# Mutating a minibinder against a pyridoxamine 5'-phosphate oxidase domain protein

The starting design was a helical minibinder of 83 residues that sat with its first two helices against the target, a pyridoxamine 5'-phosphate oxidase N-terminal domain-containing protein from Actinomycetes.

Target sequence: MTGSSPQGVGTAPRSRARRRRDTEHRLAHDVDVWVASASPDGAPYLVPLSFDWDGAALLLATSANSPTGRNLAAARTVRLGLGPTRDVVMIEGEVEVLEIGALPPEQGDRFAARTGFDPRALASSYRWFRVSPRRVQAWREENELSGRDLMRDGAWLV

Starting binder: RRRRRRSRREETFARKLMWNAADLLADDTEAQRREVEEQLRGFVKAQNIPLSEEEFEEALERALGPGWTGDGLERFFDAIDEA

Predicted starting complex, target first:
């Protein structure tokens, strides 16, 4: 924020390439994300989960018996909110469900090291949920609403 | 009176377990409560916390009480620190 600009001049919007770099930086460095899901009858649900980003997908873990676990397994789609609300990153993704013991050990080890949370130690009812992004949007202020689509149909636009 | 101190790693793991348990307990069923108890047992084992089975069961009973809904999770962690 700056108050030094002349009348009518504000902070310029980030380029879409810069927004992609900022988004990838959060995916690589944040370890928690808001997870929005819905039941088959449309009831919305929202909780935070830890995640690990491997460069292509987000790996999540929760119990198959939780509302989130049931919703993700039934719908196989999810919406994620990454980062603070004044620096918006929204991700829509497709969900692959894996039994807790089906993940290659090195991926589970990386998840535990990154997040501080190892679901493999807790209960066999945990599942891995791998989220492949299909749509990504990012913006900060209203001057970034134009160009906010960074990914569509699973492909980065920039 | 002396109590064990949790490492930063253990605190992070406990916090994230409590997050997931709160989501799981949203249904407030006996089955979900039993699963949370399973998770707490897994945590104690994974963190190599030196508790006997009797001490674990006592911590569960005192901290969680009958018909618990998740309020006792923090009390459970406090109880095992004092054991």
């Amino acid at each position: 924020m700056t108050g030094s600009s002349p009348q009518g001049v504000g902070t310029a919007p980030r380029s879409r390439a810069r927004r992609r770099r900022d988004t990838e930086h959060r995916l690589a460095h944040d370890v928690d994300v808001w997870v929005a899901s819905a039941s088959p009858d449309g009831a919305p649900y929202l909780v935070p989960l830890s995640f690990d980003w491997d460069g292509a997908a987000l790996l999540l873990a929760t119990s198959a018996n939780s509302p989130t676990g049931r919703n993700l397994a039934a719908a196989r789609t999810v919406r994620l909110g990454l980062g603070p609300t004044r620096d918006v990153v929204m991700i829509e993704g497709e969900v692959e469900v894996l039994e807790i013991g089906a993940l290659p050990p090195e991926q589970g080890d990386r998840f535990a090291a990154r997040t501080g949370f190892d679901p493999r130690a807790l209960a066999s009812s945990y599942r891995w949920f791998r989220v492949s992004p299909r749509r990504v949007q990012a913006w900060r202020e209203e001057n970034e609403l134009s160009g906010r689509d960074l990914m569509r149909d699973g492909a980065w636009l920039v | 009176r002396r109590r064990r101190r949790r490492s930063r790693r253990e605190e992070t793991f406990a916090r994230k377990l409590m997050w997931n348990a709160a989501d799981l307990l949203a249904d407030d069923t006996e089955a979900q409560r039993r699963e949370v108890e399973e998770q707490l047992r897994g945590f104690v084992k994974a963190q190599n916390i030196p508790l006997s089975e009797e001490e674990f069961e006592e911590a569960l009973e005192r901290a969680l009480g009958p018909g618990w809904t998740g309020d006792g999770l923090e009390r459970f962690f406090d109880a095992i620190d004092e054991a």

On binder helix 1, Phe13 and Leu17 covered a hydrophobic patch around target Phe117 and Leu122, while Lys16, Asn20 and Asp23 made polar contacts. Helix 2 lay alongside, reaching target Asn65 and the stretch from Leu122 to Tyr126.

Each variant was built on the best design so far, called the parent. All structures, and all judgments of stronger, weaker or unchanged binding, were computed rather than measured.

## E35I

Here's what E35I did to the binder: it sharply lowered predicted affinity. Glu35, on helix 2, had hydrogen-bonded to target Ser63, Asn65 and Ser125, whereas isoleucine only rested against Asn65. A hydrocarbon side chain cannot accept hydrogen bonds, which probably explained the loss. The mutation was dropped.

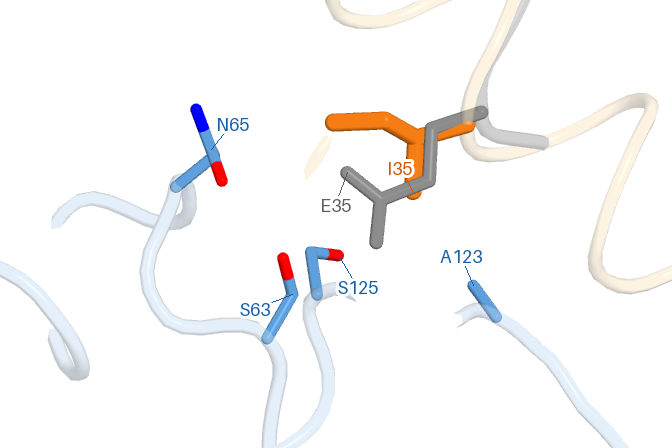
E35I near target Ser63, Asn65 and Ser125, with the old side chain in gray, the new one in orange and target residues in blue. Throughout, dashed lines are the polar contacts of just the one model drawn; only those that persist from model to model count as bonds in the text.

## R33Q+Q39N+A79L

In the prediction, R33Q+Q39N+A79L seemed to bind less strongly than the parent, which stayed in place. Gln39 on helix 2 had lain against target Leu122 and Tyr126, hydrogen-bonding to the latter. The shorter asparagine kept Leu122 but bonded to the Ala123 backbone instead. Binder positions 33 and 79 had no lasting target contact before or after. Other hydrogen bonds shifted too, including binder Asn20 moving from target Thr62 to Tyr126, and no single mutation could be blamed.

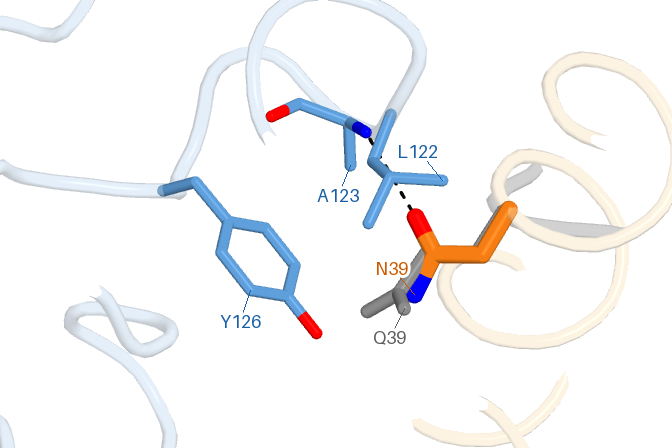
Q39N with target Leu122, Ala123 and Tyr126.

## K16F

Compared with the parent, K16F produced much looser predicted binding and was discarded. Lys16 on helix 1 had formed a salt bridge with target Asp32, hydrogen-bonded to Ser50 and lain against Phe117. The variant could not be placed reliably on the target, so its contacts were unknown. Presumably an aromatic ring could not replace the charged tip that served the aspartate and serine.

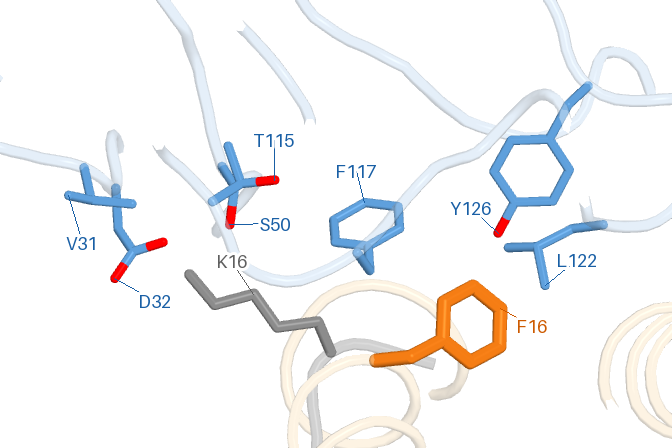
K16F among target residues including Asp32, Ser50 and Phe117.

## Q39S

Q39S was expected to leave binding about as it was, and was not adopted. Serine gave up target Tyr126, stayed against Leu122 and hydrogen-bonded to the Ala123 backbone. Binder Glu38 also gained a bond to the backbone of target Ser124, while binder Asp23 lost its bond to target Thr68. These exchanges may have roughly cancelled, and the link from position 39 to the tyrosine looked dispensable.

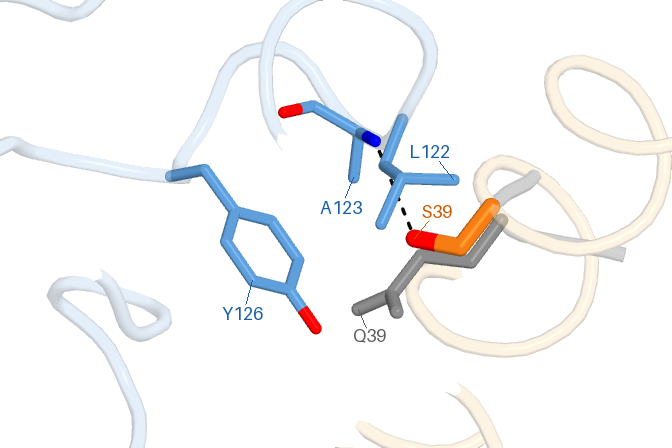
Q39S with target Leu122, Ala123 and Tyr126.

## L17Y

Computed binding strength for L17Y was far lower than for the parent, so leucine stayed. Leu17 on helix 1 had made a hydrophobic contact with target Leu122. No dependable bound arrangement emerged with tyrosine. Its larger ring and polar hydroxyl may have fitted this greasy spot poorly, though there were no contacts to confirm that.

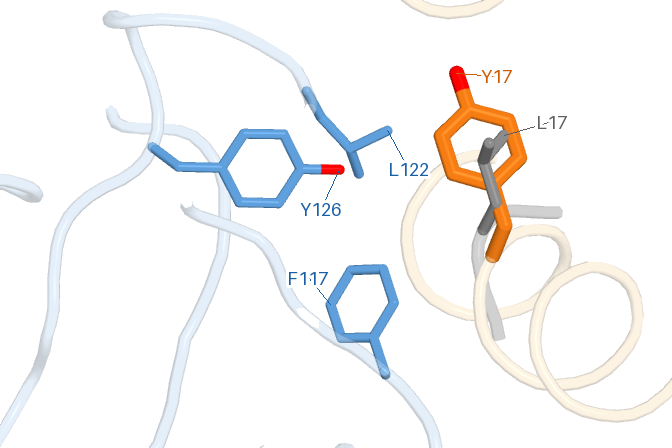
L17Y with target Phe117, Leu122 and Tyr126.

## E35N

E35N appeared to impair modelled binding severely and was rejected. The variant had no trustworthy placement on the target. Asparagine can form hydrogen bonds, but it is shorter than glutamate and uncharged. Together with the isoleucine result, this suggested that target Ser63, Asn65 and Ser125 needed glutamate's reach, its charge or both.

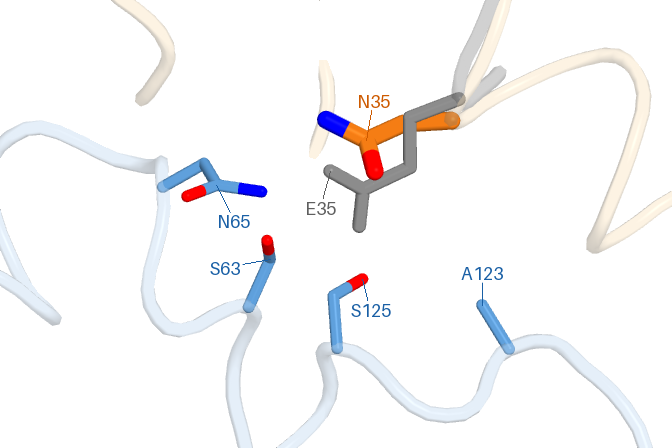
E35N laid onto the parent's pose, with target Ser63, Asn65 and Ser125.

## Q32N

Q32N raised predicted affinity, and this variant became the parent. Gln32 on helix 2 had hydrogen-bonded to the backbone of target Asn65. Asparagine, one methylene shorter, only grazed that residue, and nothing new appeared elsewhere. The contacts did not explain the gain.

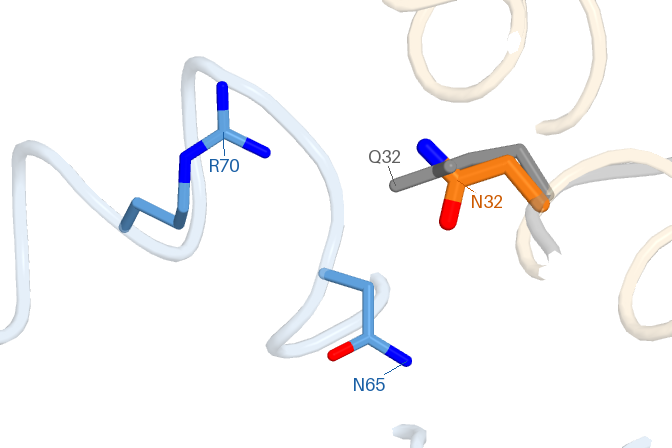
Q32N with target Asn65 and Arg70.

## D23A+L24F+D27E

The D23A+L24F+D27E variant was predicted to bind less strongly than its new parent and was set aside. Asp23 on helix 1 had hydrogen-bonded to target Tyr45 and Thr68 and touched Val47, while alanine merely brushed Tyr45 and Pro67. Phe24 kept leucine's contacts with target Asn65 and Ser66 and added Ser63. In the following binder loop, Glu27 lost the salt bridge that Asp27 had made with target Arg70, despite having the same charge. The lost polar contacts were a plausible cause, but none of these mutations was tested alone.

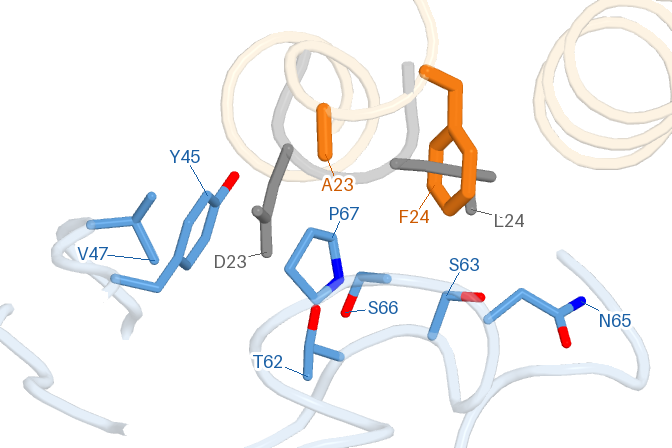
D23A and L24F with target residues including Tyr45, Val47, Asn65 and Ser66.

## W68Y

Relative to the parent, W68Y produced roughly equivalent predicted binding and was not kept. Neither aromatic residue at this binder loop position held a contact with the target, which fitted the neutral result. Elsewhere, binder Leu24 picked up a contact with target Ser63.

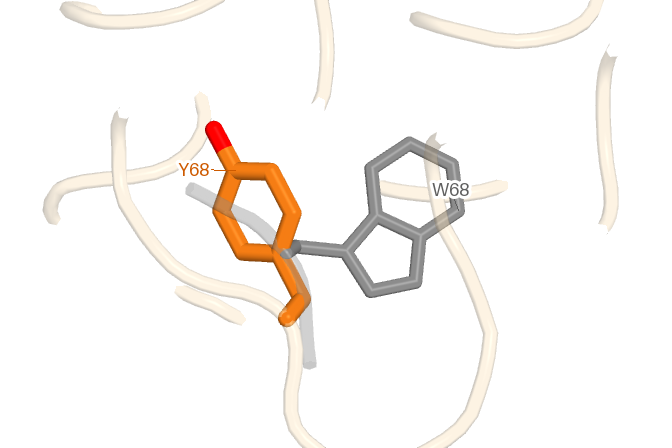
W68Y, with no target residue near enough to be drawn.

## F13I+K16Y+A26S

F13I+K16Y+A26S, all on helix 1, was expected to weaken binding greatly and went no further. Phe13 had nestled against target Phe117, Asp118 and Leu122, but isoleucine only skimmed Gly116 and Phe117. Tyr16 contacted target Leu49, Ser50 and Phe117 and bonded to the Ala61 backbone, yet gave up the Asp32 salt bridge. Ser26 was as marginal as alanine had been. The result echoed K16F, although the thinner cover on the hydrophobic patch could also have contributed.

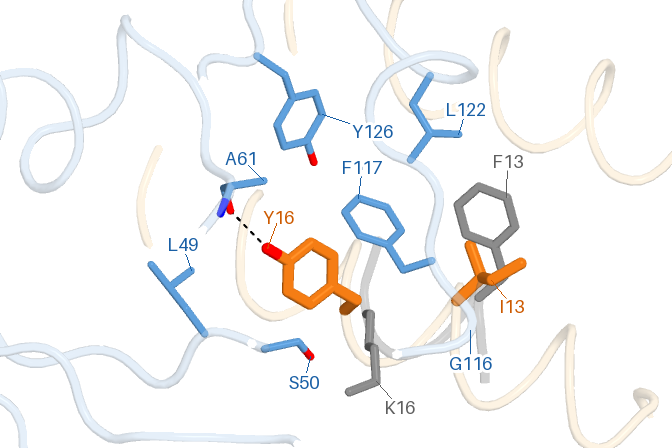
K16Y and F13I with target residues including Ser50, Ala61, Phe117 and Leu122.

## T12S+N20H+E35L

Predicted binding strength for T12S+N20H+E35L was lower than for the parent, which was retained. Ser12 made lighter contact with target Gly116 than threonine had. His20 preserved asparagine's hydrogen bond to target Thr62 and its contacts with Phe117 and Tyr126. Leu35 touched target Asn65 and Ser125 but lost all of glutamate's hydrogen bonds. The earlier single mutations at position 35 made E35L the likeliest cause, without proving it.

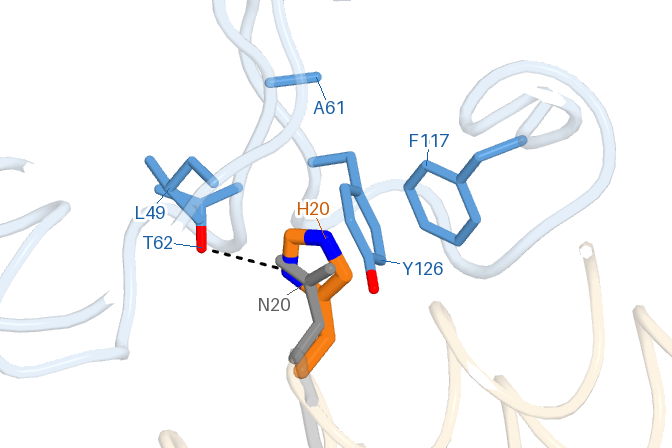
N20H with target residues including Thr62, Phe117 and Tyr126.

## K16M+N20L+A46L

K16M+N20L+A46L appeared to impair computed binding heavily and was dropped. Met16 still lay against target Ser50 and Phe117, but without lysine's salt bridge or hydrogen bonds. Leu20 touched target Ser63 and Tyr126 and lost the bond to Thr62. On helix 2, Leu46 made fuller contact with target Ala121. Methionine resembles lysine in shape, so the result hinted that filling this space was not enough when the target's polar groups lost their partners.

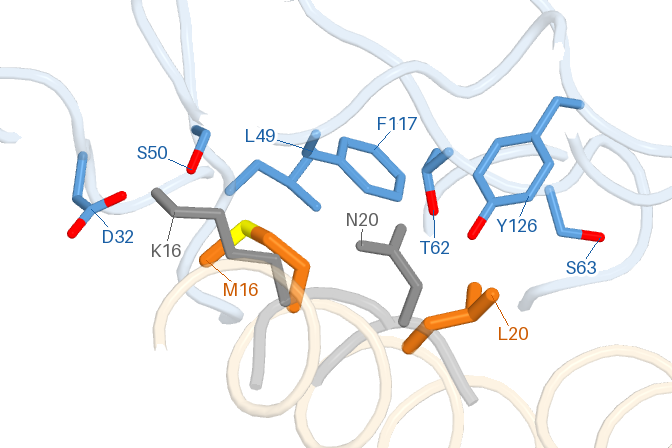
K16M and N20L with target residues including Asp32, Ser50, Thr62 and Phe117.

## N20Q+A26R+E53D

N20Q+A26R+E53D raised predicted affinity, and all three mutations joined Q32N in the parent. Gln20 kept asparagine's contacts with target Thr62, Phe117 and Tyr126, and its longer side chain also hydrogen-bonded to the Ala61 backbone. Arg26 lay against target Tyr45, which alanine had scarcely reached. Position 53, on helix 3, had no persistent target contact either way.

The gain came despite lost contacts, among them the salt bridge from binder Asp27 to target Arg70. Better reach at positions 20 and 26 was a reasonable explanation, but the credit belonged to the set.

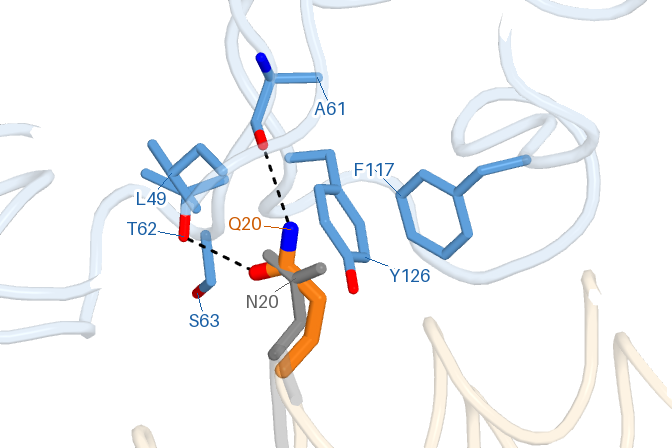
N20Q with target residues including Ala61, Thr62, Phe117 and Tyr126.

## F13K+R26V+E38V

As modelled, F13K+R26V+E38V seemed to bind far less strongly than the parent and was discarded. Lys13 touched only target Gly116, abandoning Phe117, Asp118 and Leu122. Val26 traded target Tyr45 for Pro67, and Val38 on helix 2 hardly reached target Ala123, where glutamate had rested. Binder Leu17 and Gln39 also came away from target Leu122. Putting a charge in place of the ring on the hydrophobic patch probably hurt, and the return of the salt bridge to target Arg70 did not rescue the variant.

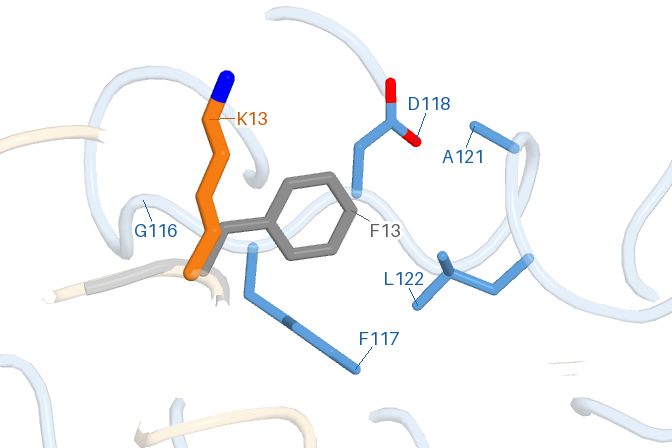
F13K with target residues including Gly116, Phe117, Asp118 and Leu122.

## V36A

Against the parent, V36A produced looser predicted binding, so valine stayed. Neither residue at this helix 2 position maintained contact with the target, but helix 1 contacts shifted. Binder Leu17 left target Leu122 and binder Asp23 no longer lay against target Tyr45, although it regained a bond to Thr68. Valine may have helped brace the binder's helices, which would make the effect indirect.

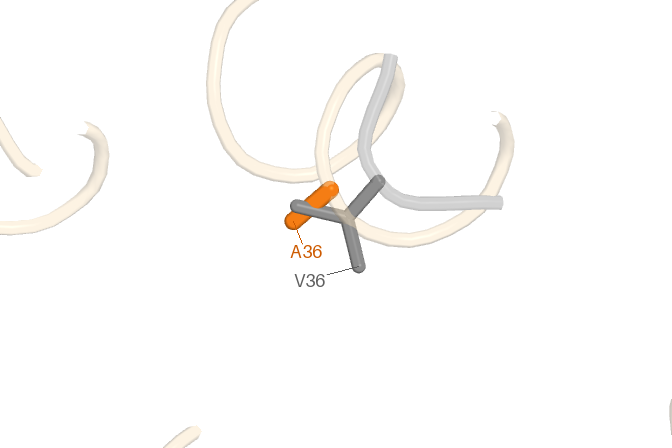
V36A, with no target residue close enough to be shown.

## Q20N+A21L+Q39S

Q20N+A21L+Q39S was expected to leave binding about the same, and the parent was kept. Asn20 lost the bond to the backbone of target Ala61 but hydrogen-bonded to Thr62 and Tyr126. Beside it, Leu21 just reached target Tyr126, and Ser39 again bonded to the Ala123 backbone. Binder Leu17 gained contact with target Phe117. Either these changes compensated for losing glutamine, or Gln20 had contributed little to the earlier gain.

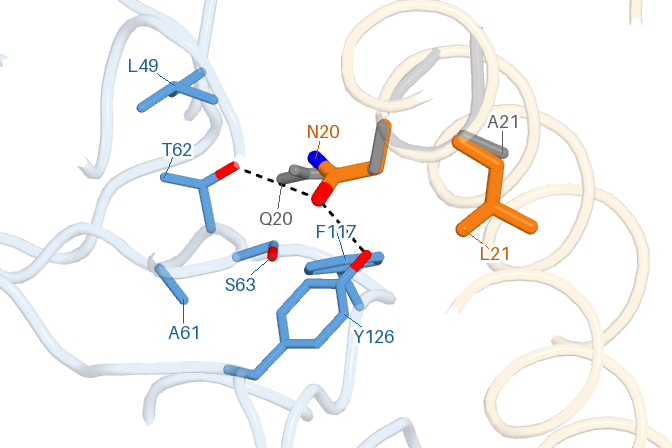
Q20N and A21L with target residues including Ala61, Thr62 and Tyr126.

## The resulting design: N20Q+A26R+Q32N+E53D

The best design overall carried N20Q+A26R+Q32N+E53D. It was predicted to bind far better than the starting design, and its interface was modelled with confidence.

Final binder: RRRRRRSRREETFARKLMWQAADLLRDDTEANRREVEEQLRGFVKAQNIPLSDEEFEEALERALGPGWTGDGLERFFDAIDEA

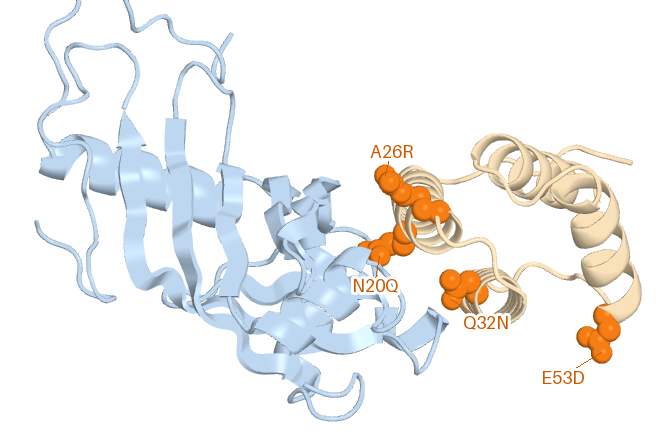
The whole final complex, with the target in pale blue, the binder in pale orange and the side chains that differ from the start as orange spheres.

## What this target wants from a binder

The predictions most clearly favored two charged anchors: binder Lys16 facing target Asp32 and Ser50, and binder Glu35 facing target Ser63, Asn65 and Ser125. Every variant that replaced either one fared worse. They also favored Phe13 and Leu17 over the target's Phe117 and Leu122 patch, though the evidence for Phe13 came only from combined mutations. Loss of the contact between binder Leu17 and target Leu122 recurred among the poorer variants.

At binder position 20, the favored designs had an amide, glutamine or asparagine, bonded to target Thr62. Asparagine was preferred to glutamine at 32 for reasons the contacts left open. Binder Asp23 and Arg26 engaged target Tyr45 in the best design, but neither was tested alone. Position 39 tolerated serine, and position 68 tolerated tyrosine.

The predictions argued against uncharged replacements at 16 or 35, tyrosine at 17 and, less certainly, isoleucine or lysine at 13. They also argued against shrinking Val36 to alanine, even though that residue made no lasting contact with the target.